# Nanobody variants against a TRAM domain

An exposed loop proline anchored the site, with three side chains of the starting nanobody gathered around it. It belonged to the TRAM domain of tRNA-2-methylthio-N(6)-dimethylallyladenosine synthase from Cupriavidus taiwanensis. All complexes were modeled, and the binding outcomes were predicted from them rather than measured.

Target: QGMVGTVQRILVEGPARKDPTELHGRTENNRVVNFALPGVPQAGRDRLVGQLVDVSITQAFPHSLRGEIVV

Starting nanobody: QVQLQESGGGLVQAGGSLRLSCAASERIERLFSMGWYRQAPGKEREFVATILGEHMKFYADSVKGRFTISRDNAKNTVYLQMNSLKPEDTAVYYCAAILLERGEWYQYWGQGTQVTVSS

In silico complex, binder last:
């Protein structure tokens, strides 16, 4: 997928399906992106739900992307 | 690999203020995050605040509105400004940093600085 190496703006939707300590969101073209927030407690992660964040895409999978939050 | 050194702790009366500093041996722009935890006697270490990048900040509910985390890239230092201090803020405060490297993250800790708030 041509999205690896790009920065994508995503709408954060909630905990990631496979690891509830991570978050997921979606790009404007509706691709799922998972990313971690190590060192941030659950309440802090919850506050990002509904927010737009930028994520640098590091991996692409058949049904999702993975990235690192741009801060 | 990442060394962290806290300073600025001490004894202060309730209602007072202190600023903690944490100097890092790595450039703080290279770290995923830096933050503060605290441990009171007989209790588990608890989260206080963290900063990701320049502006993305998270606080424990118990300190919101009283504590402010910030960073100074030129001094390679993260600060915790603690206002309106209460006796229950008494603890050893630890700086922590997270390095994200090759898909793995590593957490590093400082030695801690004592904050004592008298009533």
């Amino acid at each position: 997928q041509g999205m690896v190496g790009t920065v994508q703006r995503i709408l954060v939707e909630g905990p990631a399906r496979k690891d509830p300590t991570e978050l997921h969101g979606r790009t404007e073209n509706n691709r799922v992106v998972n990313f971690a927030l190590p060192g941030v407690p659950q309440a802090g992660r919850d506050r990002l739900v509904g927010q737009l964040v930028d994520v640098s895409i590091t991996q692409a999978f058949p049904h999702s992307l993975r990235g690192e939050i741009v801060v | 690999q990442v060394q962290l050194q806290e300073s600025g702790g001490g004894l202060v009366q309730a209602g007072g203020s202190l600023r903690l500093s944490c100097a890092a041996s790595e450039r703080i722009e290279r770290l995923f995050s830096m933050g503060w935890y605290r441990q009171a006697p007989g209790k588990e270490r608890e989260f206080v605040a963290t900063i990701l990048g320049e502006h993305m900040k998270f606080y424990a509910d118990s300190v919101k509105g009283r504590f402010t985390i910030s960073r100074d890239n030129a001094k390679n230092t993260v600060y915790l400004q603690m206002n309106s201090l209460k006796p229950e803020d008494t603890a050893v405060y630890y700086c922590a940093a997270i390095l994200l490297e090759r898909g793995e993250w590593y957490q590093y800790w400082g030695q801690g600085t004592q904050v004592t708030v008298s009533s």

Numbering ran sequentially along each chain, without an antibody scheme. The proline, target Pro38, met binder Phe32 in CDR1 and Ile98 and Trp105 in CDR3. In CDR2, Leu52, Met56 and Phe58 covered a nonpolar surface running from target Ile69 and Val71 to a helix carrying Gly44 and Leu48. Framework Phe47 lay against target Pro41, and CDR3 Leu100 against target Glu68. Every mutation was made in the working design, meaning the best binder so far.

## F58S

Serine at CDR2 position 58 was predicted to weaken binding. Phe58 had covered target Val40, Gly44 and Leu48, and the variant could not be placed reliably. A small polar side chain probably left that hydrophobic patch uncovered.

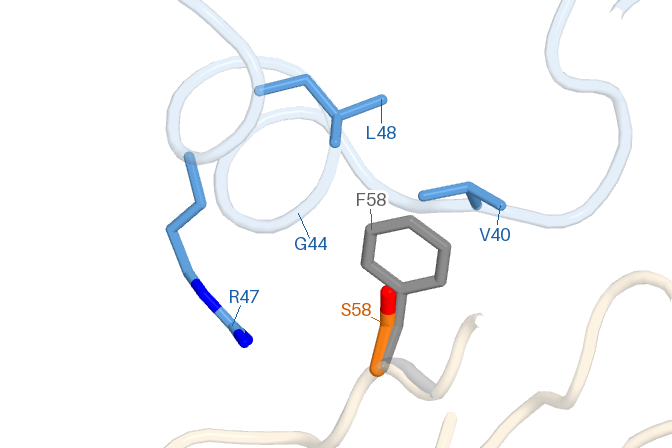
F58S, overlaid on the earlier pose, with the old side chain in gray, the new one in orange and target Val40, Gly44, Arg47 and Leu48 in blue. Dashes in these pictures mark polar contacts in a single prediction; a bond that most other predictions lack is treated as absent in the text.

## I98L

Predicted binding weakened with leucine at CDR3 position 98. Ile98 had rested on target Pro38, whereas the variant gave no trustworthy pose. The two side chains are isomers, which suggested that shape mattered here beyond hydrophobicity.

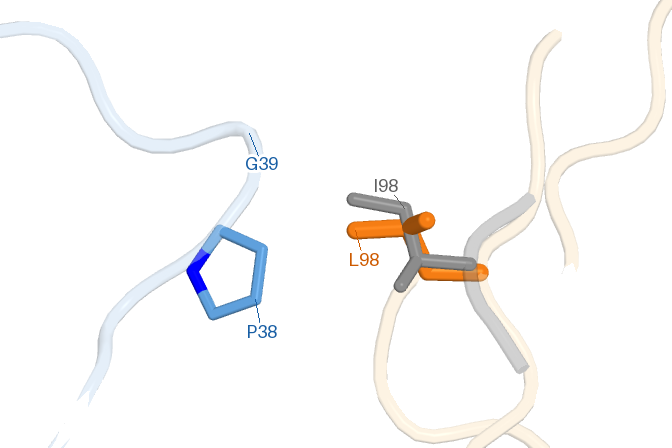
I98L beside target Pro38 and Gly39.

## T50M

T50M in CDR2 left predicted binding about the same. Thr50 had grazed target Gly39 and Val40. Methionine settled against Val40 and Pro41, and binder Phe58 picked up target Arg47. The added packing brought no evident benefit, and Thr50 stayed.

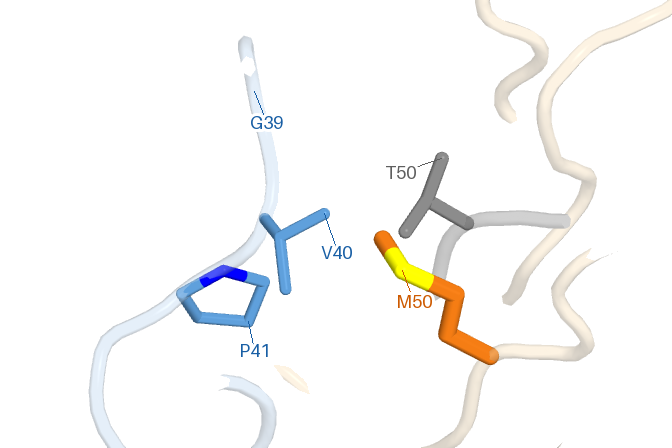
T50M with target Gly39, Val40 and Pro41.

## F58K

Lysine in place of binder Phe58 was predicted to weaken binding. The ring over target Val40, Gly44 and Leu48 was gone, and the modeled pose became uncertain. Taken with serine, this suggested that the patch needed a broad nonpolar face, which a long charged chain could not supply.

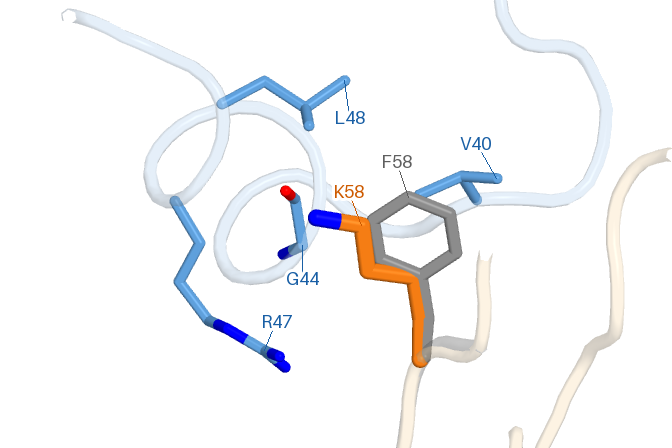
F58K, overlaid on the earlier pose, with target Val40, Gly44, Arg47 and Leu48.

## S33L

The CDR1 mutation S33L weakened predicted binding. Ser33 had only brushed target Pro38, and no dependable pose emerged with leucine. The larger side chain may have crowded the space beside the proline.

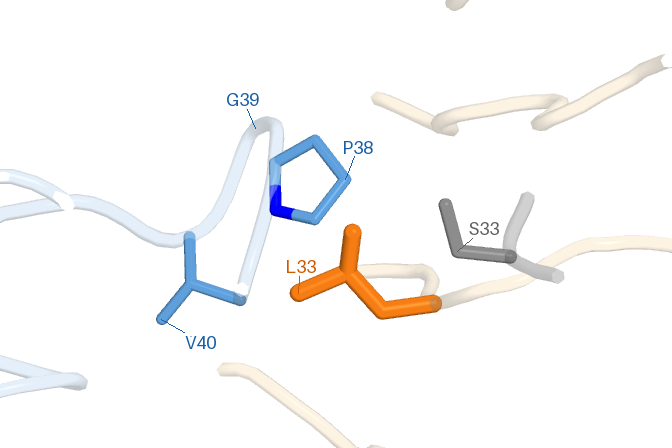
S33L near target Pro38, Gly39 and Val40.

## T50S

Serine at binder position 50 made little difference to predicted binding and was not kept. Of threonine's faint contacts with target Gly39 and Val40, only the first remained. With both a larger and a smaller residue tolerated, this position seemed to contribute little.

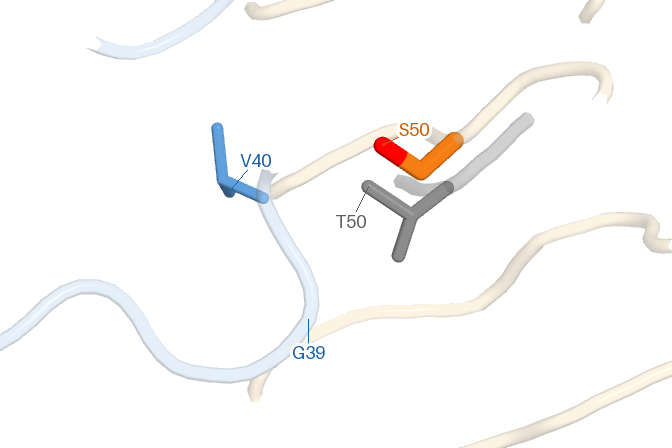
T50S next to target Gly39 and Val40.

## W105Y

W105Y in CDR3 was predicted to strengthen binding greatly, and the variant became the working design. Tryptophan had lain against target Pro38. Tyrosine held that contact and added Ala36, while binder Leu52 gained target Leu37. The smaller ring may have let the target loop seat more closely while still offering the proline an aromatic face.

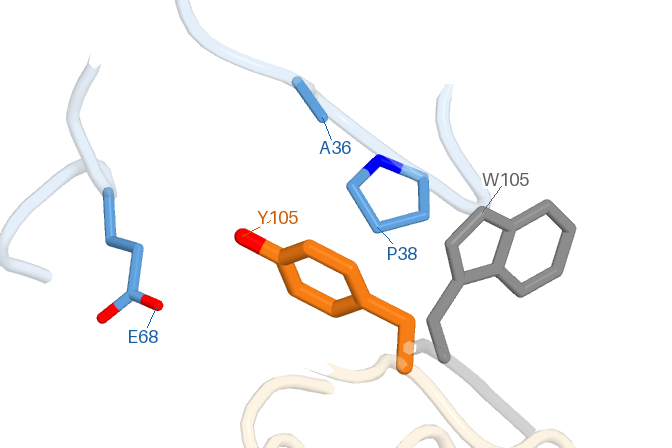
W105Y with target Ala36, Pro38 and Glu68.

## Y105D

Replacing the new tyrosine with aspartate sharply weakened predicted binding. Asp105 still reached target Pro38 but lost Ala36, and binder Leu52 parted from target Leu37. A carboxylate is costly to bury and was probably a poor substitute for a ring on this nonpolar loop. Tyr105 stayed.

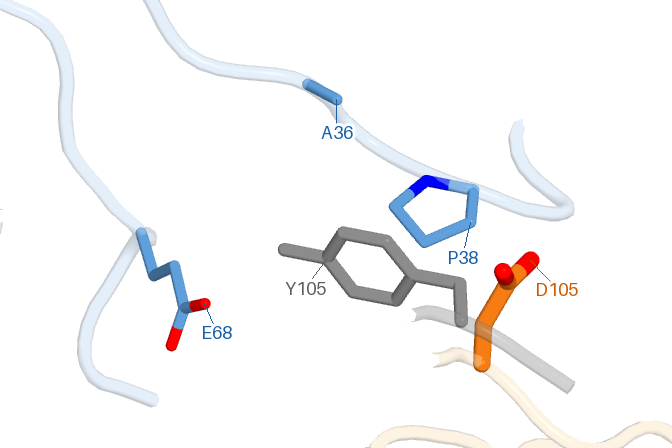
Y105D with target Ala36, Pro38 and Glu68.

## Y59D

Predicted binding was essentially unchanged by Y59D in CDR2. Tyr59 had skimmed target Arg47, and aspartate formed a salt bridge with it. The attraction may have been offset by the cost of taking water from both charges. The mutation was not carried forward.

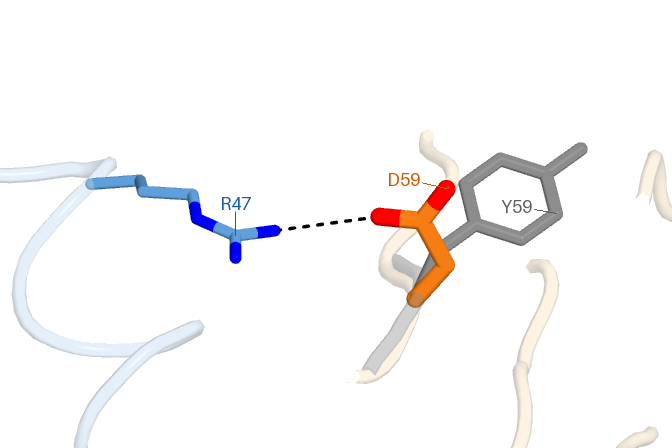
Y59D beside target Arg47.

## G53N

Asparagine at CDR2 position 53 was predicted to weaken binding. It pressed against target Val71, which glycine had hardly reached, but binder Leu52 lost target Leu37 and Val40. Adding a side chain may have shifted the loop or restricted a backbone shape that glycine allowed.

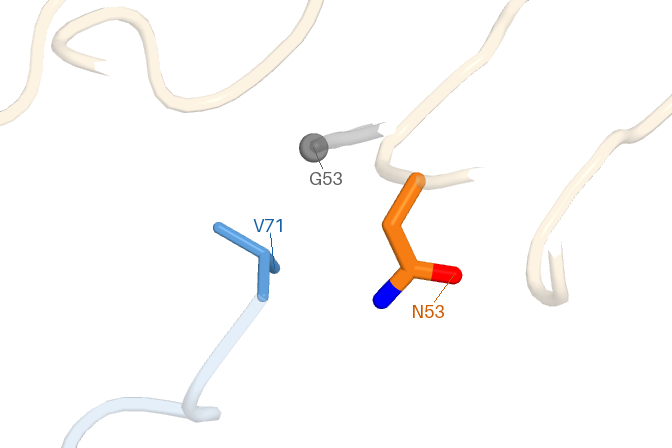
G53N beside target Val71.

## I98W

A large loss of predicted binding followed I98W. Tryptophan kept isoleucine's contact with target Pro38 and extended to Gly39, while binder Leu52 came away from target Leu37. The bulky ring plausibly disturbed the fit around the proline, despite touching more of the loop.

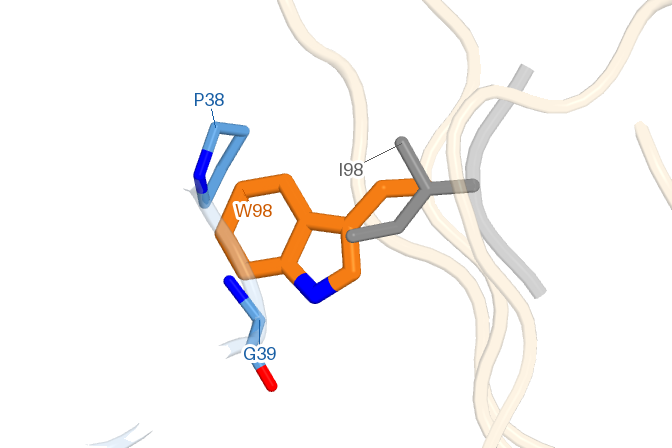
I98W with target Pro38 and Gly39.

## G103V

G103V in CDR3 weakened predicted binding. Glycine and valine both made only glancing contact with target Glu68, so the contacts did not explain the result. The loop may have depended on glycine's backbone freedom.

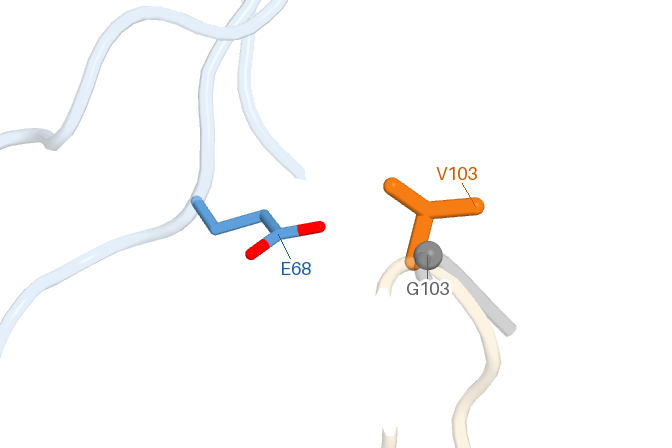
G103V near target Glu68.

## L52V

Shortening CDR2 Leu52 to valine was predicted to strengthen binding, and L52V joined W105Y in the working design. Leucine had touched target Leu37, Val40 and Val71, whereas valine kept only Val71. The contacts did not account for the gain, though a compact side chain may have fitted with less strain. The result also cautioned against blaming earlier losses on the Leu37 contact alone.

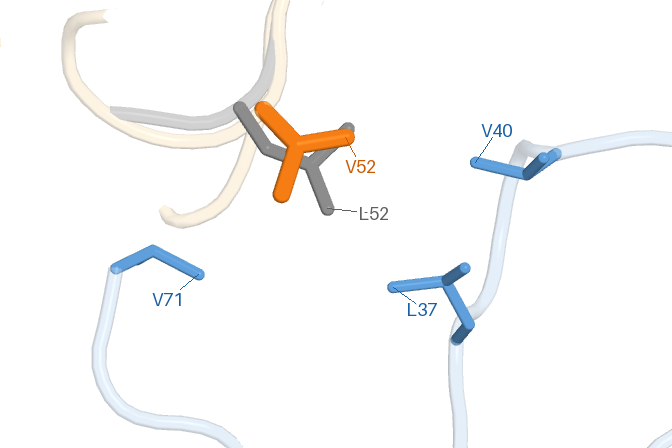
L52V with target Leu37, Val40 and Val71.

## L99K

Predicted binding strengthened with L99K in CDR3, and the mutation was carried forward. Neither residue made a lasting contact with the target, so no direct interaction explained it. Lysine may have suited a solvent-facing position better, or influenced the loop holding binder Ile98 and Leu100.

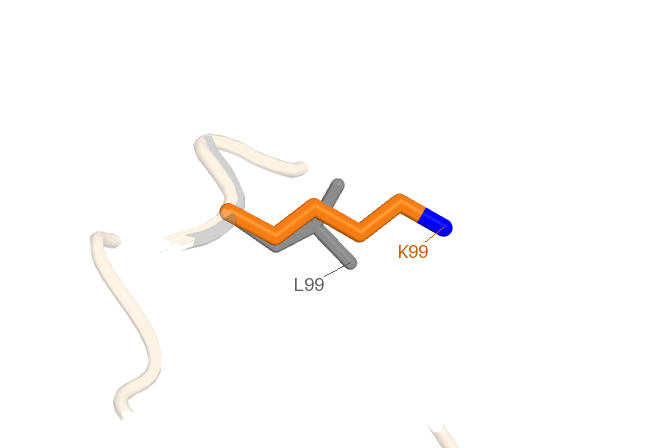
L99K, with no target residue near enough to be drawn.

## K57Q

K57Q in CDR2 had no appreciable effect on predicted binding. Lysine had made no persistent target contact. Glutamine brushed target Arg47, and binder Met56 gained target Val71. These changes apparently counted for little, and the working design kept Lys57.

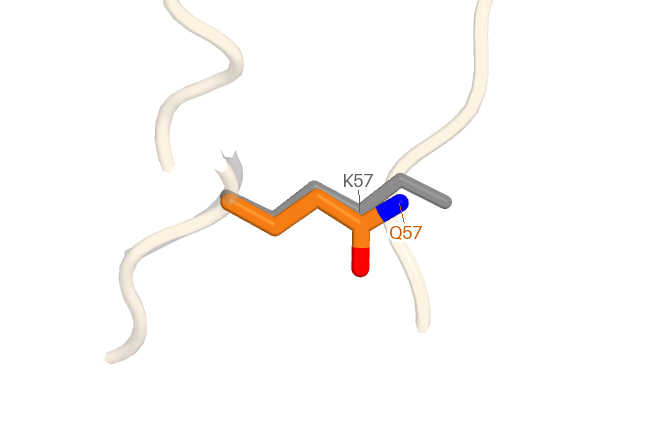
K57Q, with no target residue within drawing range.

## F32Y

Tyrosine at CDR1 position 32 was predicted to weaken binding severely. Like phenylalanine, it lay against target Pro38, Ile69 and Val71. Elsewhere, binder Met56 gained target Ile69 and binder Val52 lost target Val71. The added hydroxyl may have been buried without a hydrogen-bond partner, or may have nudged CDR2 aside.

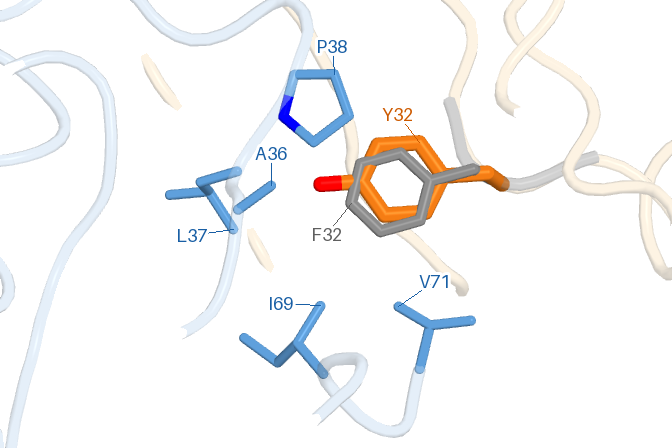
F32Y among target Ala36, Leu37, Pro38, Ile69 and Val71.

## I98V

Trimming binder Ile98 to valine weakened predicted binding. Both residues rested on target Pro38, though valine, one carbon smaller, probably filled the space less completely. With leucine and tryptophan also disfavored, the position appeared sensitive to both size and branching.

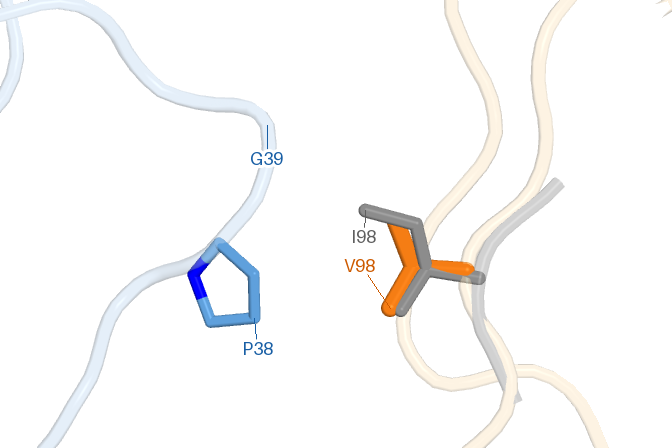
I98V beside target Pro38 and Gly39.

## W105Y + L52V + L99K

The best design overall carried W105Y + L52V + L99K. It was predicted to bind far more strongly than the starting nanobody, and its interface was modeled with confidence.

Final nanobody: QVQLQESGGGLVQAGGSLRLSCAASERIERLFSMGWYRQAPGKEREFVATIVGEHMKFYADSVKGRFTISRDNAKNTVYLQMNSLKPEDTAVYYCAAIKLERGEYYQYWGQGTQVTVSS

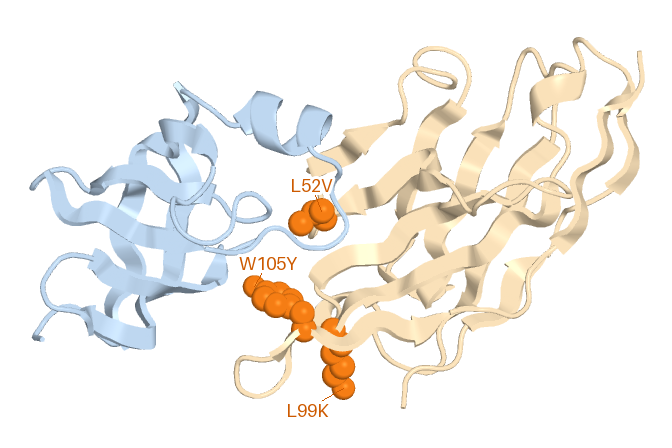
The final complex, with the target in pale blue, the binder in pale orange and the side chains changed by W105Y + L52V + L99K as orange spheres.

## What the target wanted from a binder

The predictions favored a closely fitted, largely nonpolar enclosure for target Pro38. On the binder, that meant phenylalanine at 32, which also reached target Ile69 and Val71, isoleucine at 98, and tyrosine at 105, which also covered target Ala36. In CDR2 they favored aromatic Phe58 over target Val40 and Gly44, and compact Val52 against target Val71. Binder Phe47, Met56 and Leu100 completed the interface at target Pro41, Leu48 and Glu68, respectively, but were never varied. Away from the contacts, lysine was preferred to leucine at binder position 99.

The predictions argued against small polar or charged replacements for binder Phe58, aspartate at 105, a hydroxyl on Phe32, reshaping Ile98, and added bulk at Ser33, Gly53 or Gly103. Binder positions 50, 57 and 59 tolerated the mutations tried but gained nothing, even from a salt bridge. Across the series, side-chain fit appeared to matter more to predicted binding than additional contacts did.